The target is an endonuclease from Flavobacterium (the sequence may be one domain of it), and the binder is an antibody Fv, numbered sequentially along each chain.

Target: MNHFVYILYSPTKDTYYIGETSDLENRLHWHNSGEFKSAYSKITNDWTVFFSFECQDIIQARKIEKHIKSMKSKIYLQNLSKHPEMSKKLIDRHP

Starting heavy and light chains: VH: EVQLLESGGGLVQPGGSLRLSCAASGFDIYLSATSWVRQAPGKGLEWVSAISSYRGSTYYADSVKGRFTISRDNSKNTLYLQMNSLRAEDTAVYYCAKGNNQGIIFYFWGQGTLVTVSS VL: DIQMTQSPSSLSASVGDRVTITCRASQSIRYLLNWYQQKPGKAPKLLIYALKILDSGVPSRFSGSGSGTDFTLTISSLQPEDFATYYCQQGYKLPLTFGQGTKVEIK

Modelled complex:
Amino acid sequence: MNHFVYILYSPTKDTYYIGETSDLENRLHWHNSGEFKSAYSKITNDWTVFFSFECQDIIQARKIEKHIKSMKSKIYLQNLSKHPEMSKKLIDRHP
Amino acid sequence: EVQLLESGGGLVQPGGSLRLSCAASGFDIYLSATSWVRQAPGKGLEWVSAISSYRGSTYYADSVKGRFTISRDNSKNTLYLQMNSLRAEDTAVYYCAKGNNQGIIFYFWGQGTLVTVSS
Amino acid sequence: DIQMTQSPSSLSASVGDRVTITCRASQSIRYLLNWYQQKPGKAPKLLIYALKILDSGVPSRFSGSGSGTDFTLTISSLQPEDFATYYCQQGYKLPLTFGQGTKVEIK
Repeated sequence: MNHFVYILYSPTKDTYYIGETSDLENRLHWHNSGEFKSAYSKITNDWTVFFSFECQDIIQARKIEKHIKSMKSKIYLQNLSKHPEMSKKLIDRHP
Repeated sequence: EVQLLESGGGLVQPGGSLRLSCAASGFDIYLSATSWVRQAPGKGLEWVSAISSYRGSTYYADSVKGRFTISRDNSKNTLYLQMNSLRAEDTAVYYCAKGNNQGIIFYFWGQGTLVTVSS
Repeated sequence: DIQMTQSPSSLSASVGDRVTITCRASQSIRYLLNWYQQKPGKAPKLLIYALKILDSGVPSRFSGSGSGTDFTLTISSLQPEDFATYYCQQGYKLPLTFGQGTKVEIK
């Protein structure tokens, strides 16, 4: 079963959203439609996928999601998109 | 540091074939979407083909579909473009580019290799 | 296919000038627009991605704006090293397409 860690970007708000899902296409639609009940994603409707990568399972995806959120750094998120070795390190460090 | 090094360009007759290579270092080609982008002499940039991260799904511009084949060898960390049935309008500098996971942002580019298709 | 049209095709400006380059998409691409700089004899270099995000090492005098179909690259104070051709590129739909380029010459 494939799971994804994803990062969305809003140019309007200049802000990021981090999550995990087994269905990235459907999850992006939910964020932009306003139907997703999370209060954070309702701040705008111009979310675009900034970065995503596949994890082995939901447990790994949730560990990595939590780690990425804890960094609280736009630069860290931008580097994740630019340097795929960083996501490989996250996968290797969170079995 | 990320580096991309294209090779295999040269002079070829119409209807001929060439295989371009792009040796990647500083990243794992399996983890990134990679593309070929070409530039005819004195002209703008044209996206040619891409291969996705992980699964390796392939995509082509209509102008090359059926004639060009993108592939990669993950063990050699190398991207390829097999070009068949070449035409004069394929004359260009061919760049390989490293994209984000979706292959829509080209973060790093090679120096390019020139393909000239001429009688 | 989504056509990307840049304006102007070329311009000349003095050091210190504010330079504006526009890019129009034939249909909405939302915010999925990137800008590249290419100097003579060199490969393109990413400047701005996802509309507004500067790639690392890109000077803050570069900025991007716009939405939907109309986009602008601005150089707030042109420097001698900004002599180059600039390309917009949409990342919304395959085939990925570039504008035809805008050549910026320094007087």

Every structure and binding effect described here is a computed prediction, not a laboratory result.

The first variant carries two light-chain mutations, L32Y and K52R. Together they are predicted to improve binding, so both enter the baseline. Light Lys52 sits in CDR-L2 and only grazes the target's Pro11. Arg52 packs against Pro11 and Asp14 and hydrogen-bonds to the backbone of Pro11. Arginine keeps the positive charge but has a larger, flatter head with more hydrogen-bonding capacity, which probably suits this spot beside an acidic residue. In CDR-L1, light Tyr32 packs on Thr48, just as Leu32 did. Light Arg30 loses its hydrogen bond to the backbone of Asn45, a cost the other changes appear to outweigh. The two mutations are not separated, so neither gets sole credit.

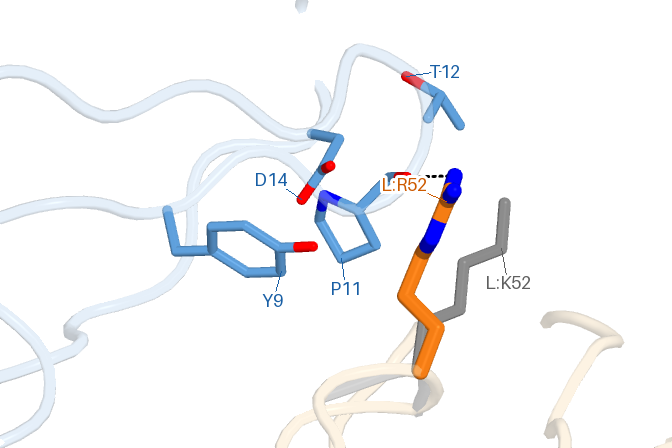
Light K52R beside target residues Tyr9, Pro11, Thr12 and Asp14, with the old side chain in gray, the new one in orange and the target in blue. Dashes in these pictures mark polar contacts in a single prediction; some don't hold up in repeat predictions, and the text doesn't count them.

Next come heavy K98R and N100G, both in CDR-H3. The pair is predicted to be harmless but no better than neutral, and the baseline stays put. Heavy Lys98 hydrogen-bonds to the backbone of the target's Lys82. Arg98 keeps that bond, packs on Pro84 and adds a salt bridge with Glu85. Heavy Asn100 has only marginal contact with Phe50 and Ser81, and Gly100 has little more than that with Ser81 and Pro84. The modelled pose also shifts, which may be why an extra salt bridge brings no visible gain.

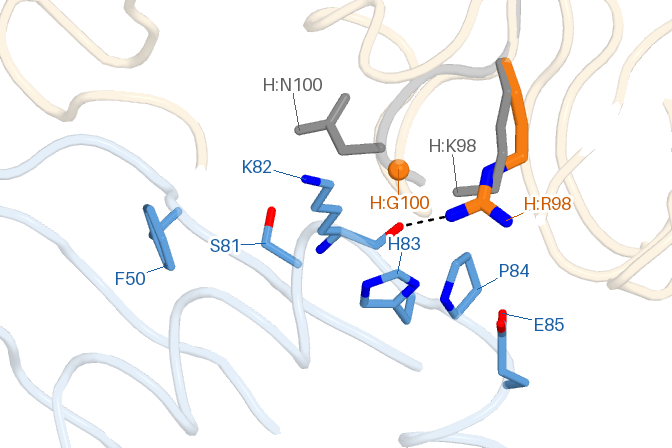
Heavy K98R and N100G near target residues Phe50, Ser81, Lys82, His83, Pro84 and Glu85.

Another variant tries light Y32S and L51V. The predicted effect is negative, and neither mutation is kept. Light Tyr32 packs on Thr48 and light Leu51 on Pro11; Ser32 and Val51 hold no steady contact with the target. Both replacements are smaller, so the likely reason is lost contact surface, though the variant cannot say which loss costs more.

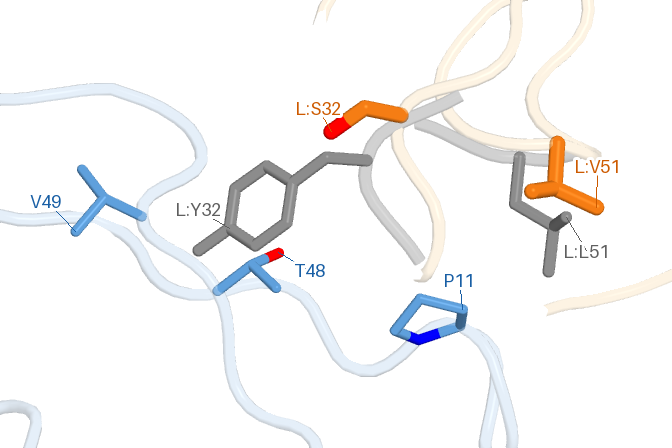
Light Y32S and L51V near target residues Pro11, Thr48 and Val49.

Four mutations go in at once here: heavy L31E and Y107F, light Y49N and D55E. This variant is predicted to impair binding severely, and the baseline is unchanged. The model no longer places the antibody reliably, so there are no new contacts to read. In the baseline, heavy Leu31 packs on Glu85 and Lys88, heavy Tyr107 packs on Ser81 and Lys82 and hydrogen-bonds to Ser81, light Tyr49 packs on Phe50, and light Asp55 forms a salt bridge with Lys82. Phenylalanine lacks the hydroxyl of Tyr107, and asparagine lacks the aromatic ring of Tyr49, so at least two of these interactions are probably weakened. D55E keeps the negative charge, and its share of the damage is unknown.

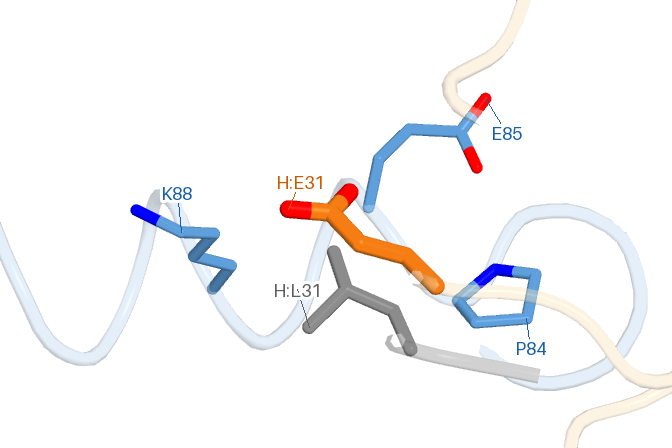
Heavy L31E near target residues Pro84, Glu85 and Lys88.

With heavy F108Y and light D55Y, the predicted effect is again strongly negative, and both are dropped. Heavy Phe108 packs on Lys82 and His83, while light Asp55 pairs its negative charge with the positive charge of Lys82. Tyrosine at 55 is neutral and cannot form that salt bridge, which plausibly contributes to the loss of a dependable pose. F108Y only adds a hydroxyl to an aromatic ring, but its own effect is not isolated.

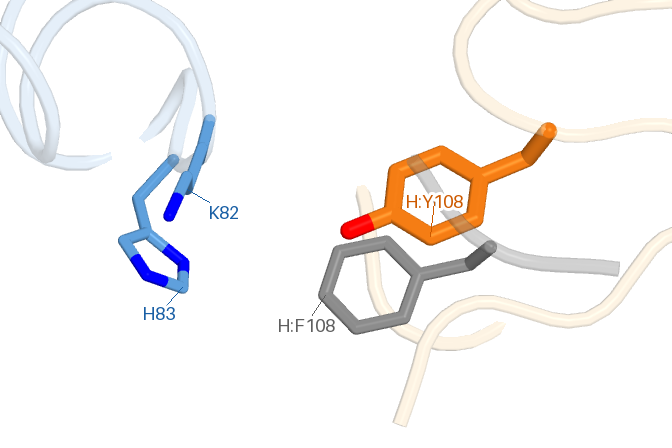
Heavy F108Y near target residues Lys82 and His83.

Heavy S32Y and Q102F put two large aromatic side chains into the heavy-chain loops. They are predicted to be very harmful, and the baseline holds. Heavy Ser32 lies near Pro84, and heavy Gln102 lies near Val49, Phe50 and Phe51, both with only light contact. One plausible reading is that the added bulk does not fit such close quarters. The model gives no trustworthy placement to confirm it.

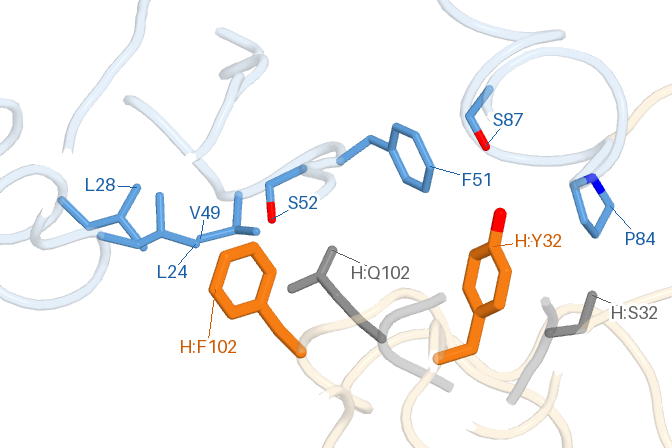
Heavy S32Y and Q102F, with target residues including Val49, Phe51, Ser52 and Pro84.

A broader variant combines heavy L31K and Y107R with light R52Q and D55I. Binding is predicted to suffer greatly, so nothing carries over. The baseline contacts at stake are heavy Leu31 on Glu85 and Lys88, heavy Tyr107 on Ser81 and Lys82, light Arg52 on Pro11 and Asp14, and the salt bridge from light Asp55 to Lys82. Isoleucine has no charge to offer Lys82, and arginine at heavy 107 brings a positive charge close to that same lysine. Charge mismatch is therefore a reasonable suspect, but four simultaneous mutations hide the individual contributions.

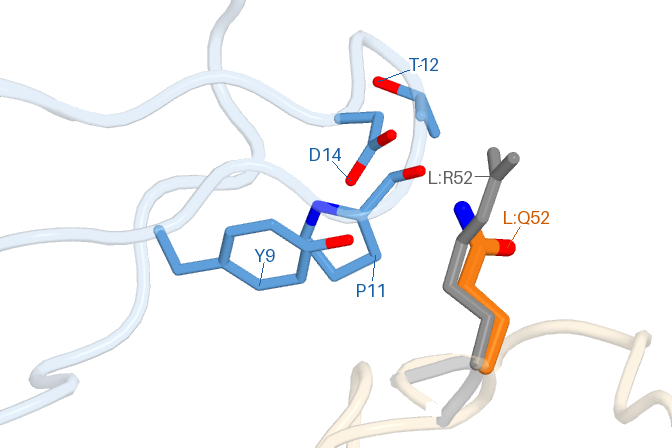
Light R52Q, laid onto the earlier design's pose, near target residues Tyr9, Pro11, Thr12 and Asp14.

Heavy L31K returns, now with light Y31L. The outcome is a large predicted loss, and the baseline remains. Light Tyr31 packs on Pro11, Thr12 and Asp46; leucine is still greasy but has no aromatic ring. Heavy Lys31 would sit near Glu85, which could attract it, and Lys88, which could repel it. The contacts do not settle which mutation upsets the pose.

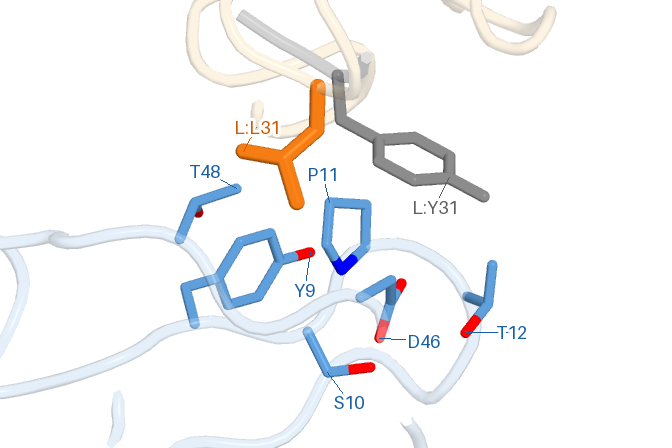
Light Y31L, laid onto the earlier design's pose, near target residues including Pro11, Thr12, Asp46 and Thr48.

In the variant with heavy N101F and light Y49M, binding is predicted to be badly impaired, and both mutations are discarded. Heavy Asn101 packs on Phe51 and hydrogen-bonds to the backbone of Ser52. A phenylalanine side chain cannot make that hydrogen bond, which probably matters here. Light Tyr49 packs on Phe50, and methionine gives up the aromatic ring, but the two effects cannot be told apart.

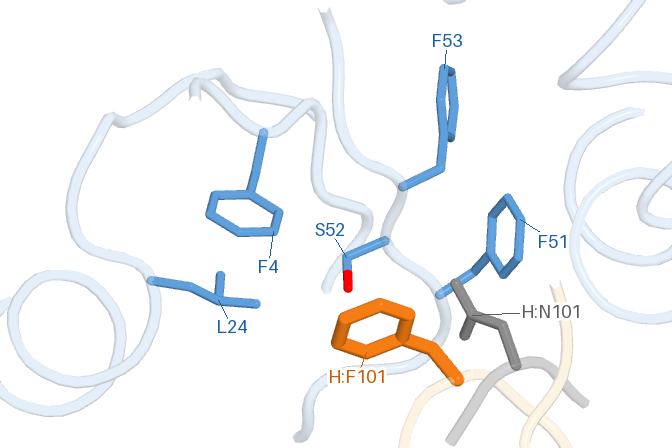
Heavy N101F near target residues including Phe51, Ser52 and Phe53.

Heavy Y54R and light R30G form the next pair. They are predicted to be helpful, and both join the baseline. The contacts offer little explanation: heavy residue 54, in CDR-H2, has no steady contact with the target as either tyrosine or arginine. Light Arg30 lies loosely near Asn32, Asn45, Asp46 and Trp47, and Gly30 touches nothing steadily. Light Tyr31 even loses its packing on Thr12. What can be said is that the long, charged side chain at light 30 seems dispensable in this combination.

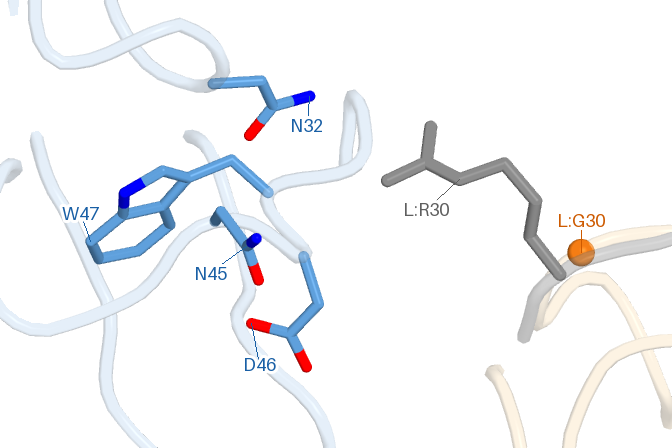
Light R30G near target residues Asn32, Asn45, Asp46 and Trp47.

Light Y31S and L51A trim two side chains facing the same part of the target. The pair is predicted to be strongly harmful, and the baseline keeps Tyr31 and Leu51. Tyr31 packs on Pro11, Asp46 and Thr48; Ser31 retains only Pro11. Leu51 barely reaches Pro11, and Ala51 does not reach it steadily. Across the interface, heavy Asn100 loses its packing on Ser81 and its hydrogen bonds to that residue's side chain and backbone. That more distant loss may matter as much as the trimming itself.

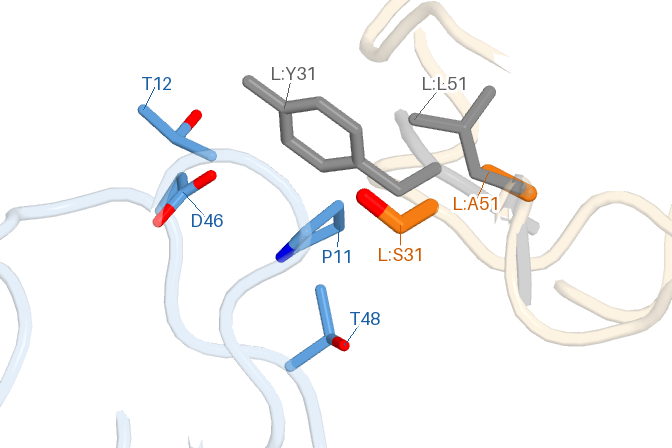
Light Y31S and L51A near target residues Pro11, Thr12, Asp46 and Thr48.

For heavy K98Q with light D55Y, the prediction is a severe loss of binding, and neither is adopted. Heavy Lys98 hydrogen-bonds to the backbone of Lys82, and light Asp55 holds the side chain of the same lysine through a salt bridge. Glutamine can still hydrogen-bond but is uncharged, and tyrosine cannot replace the salt bridge. Losing the Asp55 charge is a likely contributor; the cost of K98Q alone stays open.

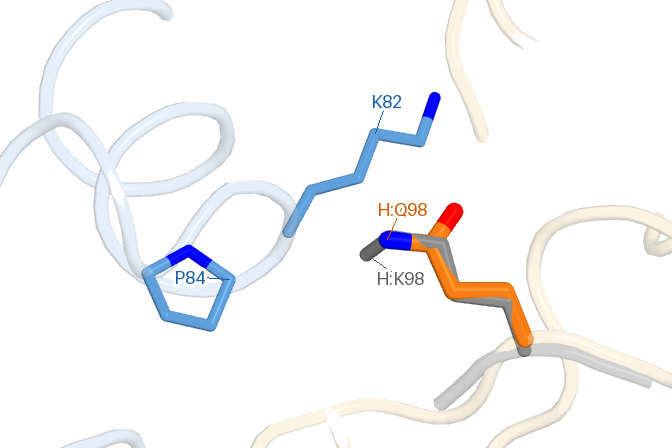
Heavy K98Q, laid onto the earlier design's pose, near target residues Lys82 and Pro84.

Heavy F108Y is tried again, this time beside light D55N. Once more the predicted effect is strongly negative, and the baseline stands. Asparagine is close to aspartate in size but neutral, so it cannot form the salt bridge with Lys82. This points toward charge, not just size, at light 55, although F108Y is present here too and could share the blame.

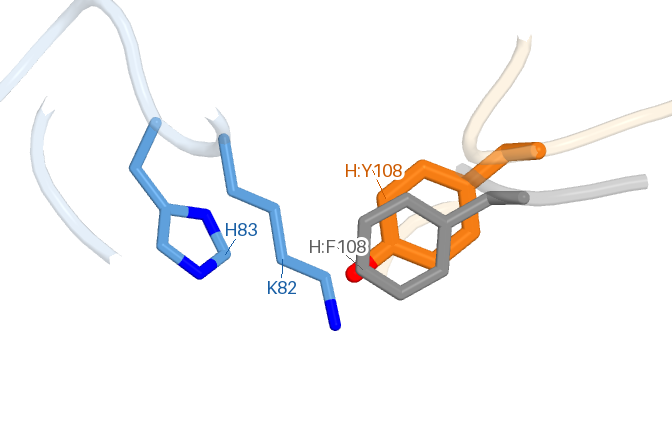
Heavy F108Y near target residues Lys82 and His83.

The following variant combines heavy I104R with light Y31S, L51A and S56D. It is predicted to improve binding, and all four mutations enter the baseline. Ser31 again packs only on Pro11, and Ala51 again has no steady contact. At light 56, serine's hydrogen bond to Lys82 becomes a salt bridge from Asp56, adding a second acidic partner for that lysine. Heavy residue 104 has no steady contact before or after. Y31S and L51A did badly without the other two, so I104R and S56D together appear to turn the result around. The new salt bridge is the more visible reason, but the two are not separated.

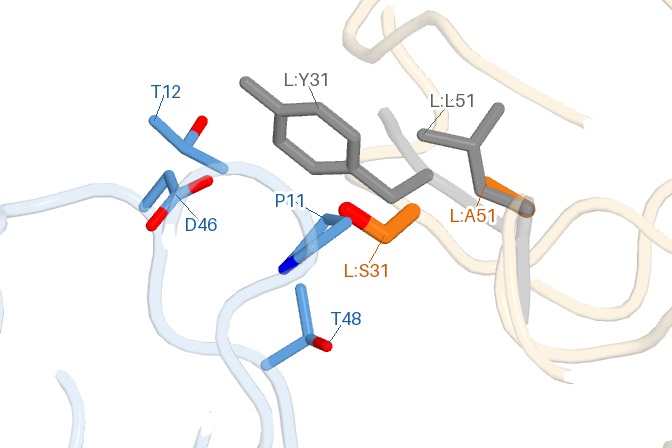
Light Y31S and L51A near target residues Pro11, Thr12, Asp46 and Thr48.

Heavy Y30S and T34I alter two CDR-H1 positions. The change is predicted to be neutral, and the baseline is kept. None of the four side chains, old or new, makes steady contact with the target, which fits the lack of effect.

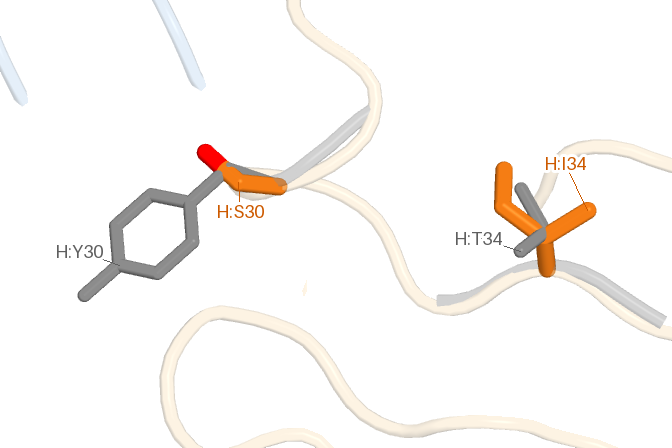
Heavy Y30S and T34I, with no target residue close enough to be drawn.

Heavy R54K and N100I are combined with light S31A and A50L. This variant is predicted to impair binding, and the baseline is retained. Heavy Asn100 now packs on Phe51 and Ser81 and hydrogen-bonds to both the side chain and backbone of Ser81. Ile100 packs on Lys82 instead, and its hydrocarbon side chain cannot hydrogen-bond. Light Ala31 still packs on Pro11, while Leu50 keeps Tyr9 and adds Phe50. The pose shifts, and heavy Asn101 trades its hydrogen bond to the backbone of Ser52 for ones to Val49 and Phe50. Losing the polar contacts at heavy 100 is a plausible cause, not a proven one.

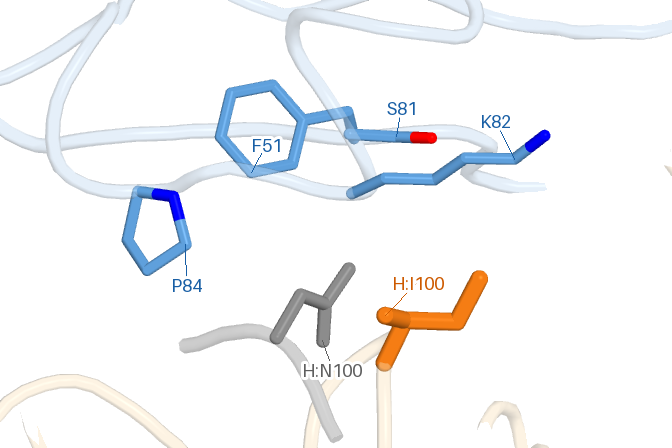
Heavy N100I near target residues Phe51, Ser81, Lys82 and Pro84.

Heavy N100D arrives with light G30L. The predicted effect is negative, so Asn100 and Gly30 stay. Asp100 is similar in size to asparagine but charged, and it barely meets Ser81, without the earlier hydrogen bonds. Light Leu30 gains packing on Thr48, yet this does not rescue the variant. Heavy Phe108 also loses His83. The weakened link to Ser81 probably contributes.

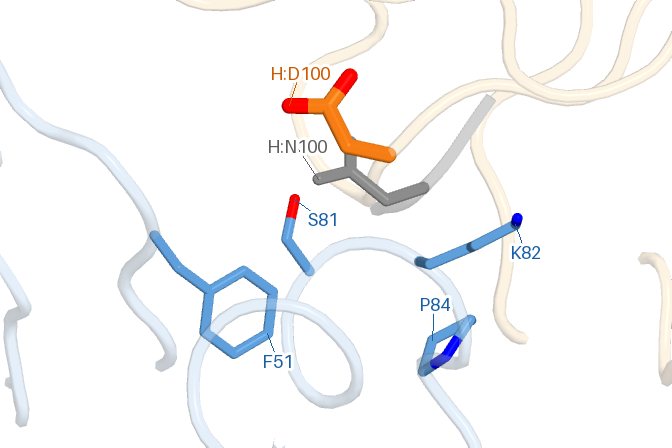
Heavy N100D near target residues Phe51, Ser81, Lys82 and Pro84.

The best design overall is therefore the baseline set by heavy I104R with light Y31S, L51A and S56D. It also carries heavy Y54R and light L32Y, K52R and R30G. It is predicted to be a large improvement on the start, with moderate confidence in its modelled interface.

Best design, heavy and light chains: VH: EVQLLESGGGLVQPGGSLRLSCAASGFDIYLSATSWVRQAPGKGLEWVSAISSRRGSTYYADSVKGRFTISRDNSKNTLYLQMNSLRAEDTAVYYCAKGNNQGRIFYFWGQGTLVTVSS VL: DIQMTQSPSSLSASVGDRVTITCRASQSIGSYLNWYQQKPGKAPKLLIYAARILDDGVPSRFSGSGSGTDFTLTISSLQPEDFATYYCQQGYKLPLTFGQGTKVEIK

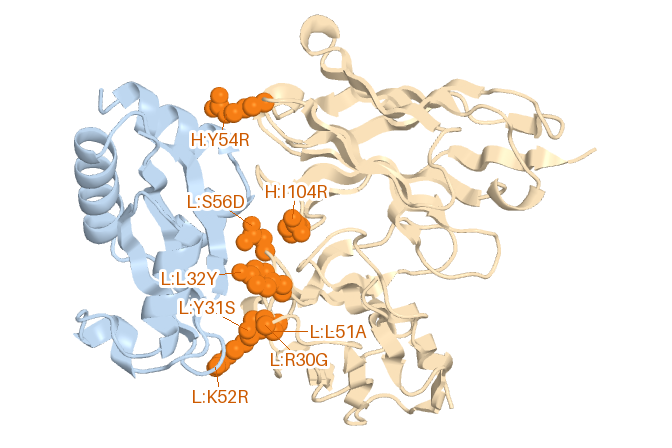
The whole complex, with the target in pale blue, the binder in pale orange and the side chains that differ from the start as orange spheres.

Overall, the predictions favor a binder that surrounds the target's Lys82 with suitable partners. Light 55 and 56 want acidic side chains: every replacement of Asp55 fails, even glutamate, though always alongside other mutations. Heavy 98 does well with lysine or arginine, which both hydrogen-bond to the backbone of Lys82. Heavy Phe108 packs on the same lysine, and there is no support yet for changing it.

Around Ser81 and the Phe50–Ser52 strand, the predictions favor asparagine at heavy 100 and 101 and tyrosine at heavy 107. Glycine at heavy 100 is tolerated in an early pose where Asn100 makes little contact; isoleucine and aspartate accompany losses once it is well engaged. Light Tyr49 is best left aromatic against Phe50, and heavy Leu31 is best left uncharged near Glu85 and Lys88, both with the caution that they were never tested alone.

Along Pro11, Asp14 and Thr48, arginine at light 52 and tyrosine at light 32 look favorable. Light 31 and 51 can be small, but only with support elsewhere, as the contrast between the two Y31S and L51A variants shows. The main things to avoid are removing the acid at light 55, swapping the polar side chains of heavy 100 and 101 for greasy ones, and crowding heavy 32 and 102 with large aromatics.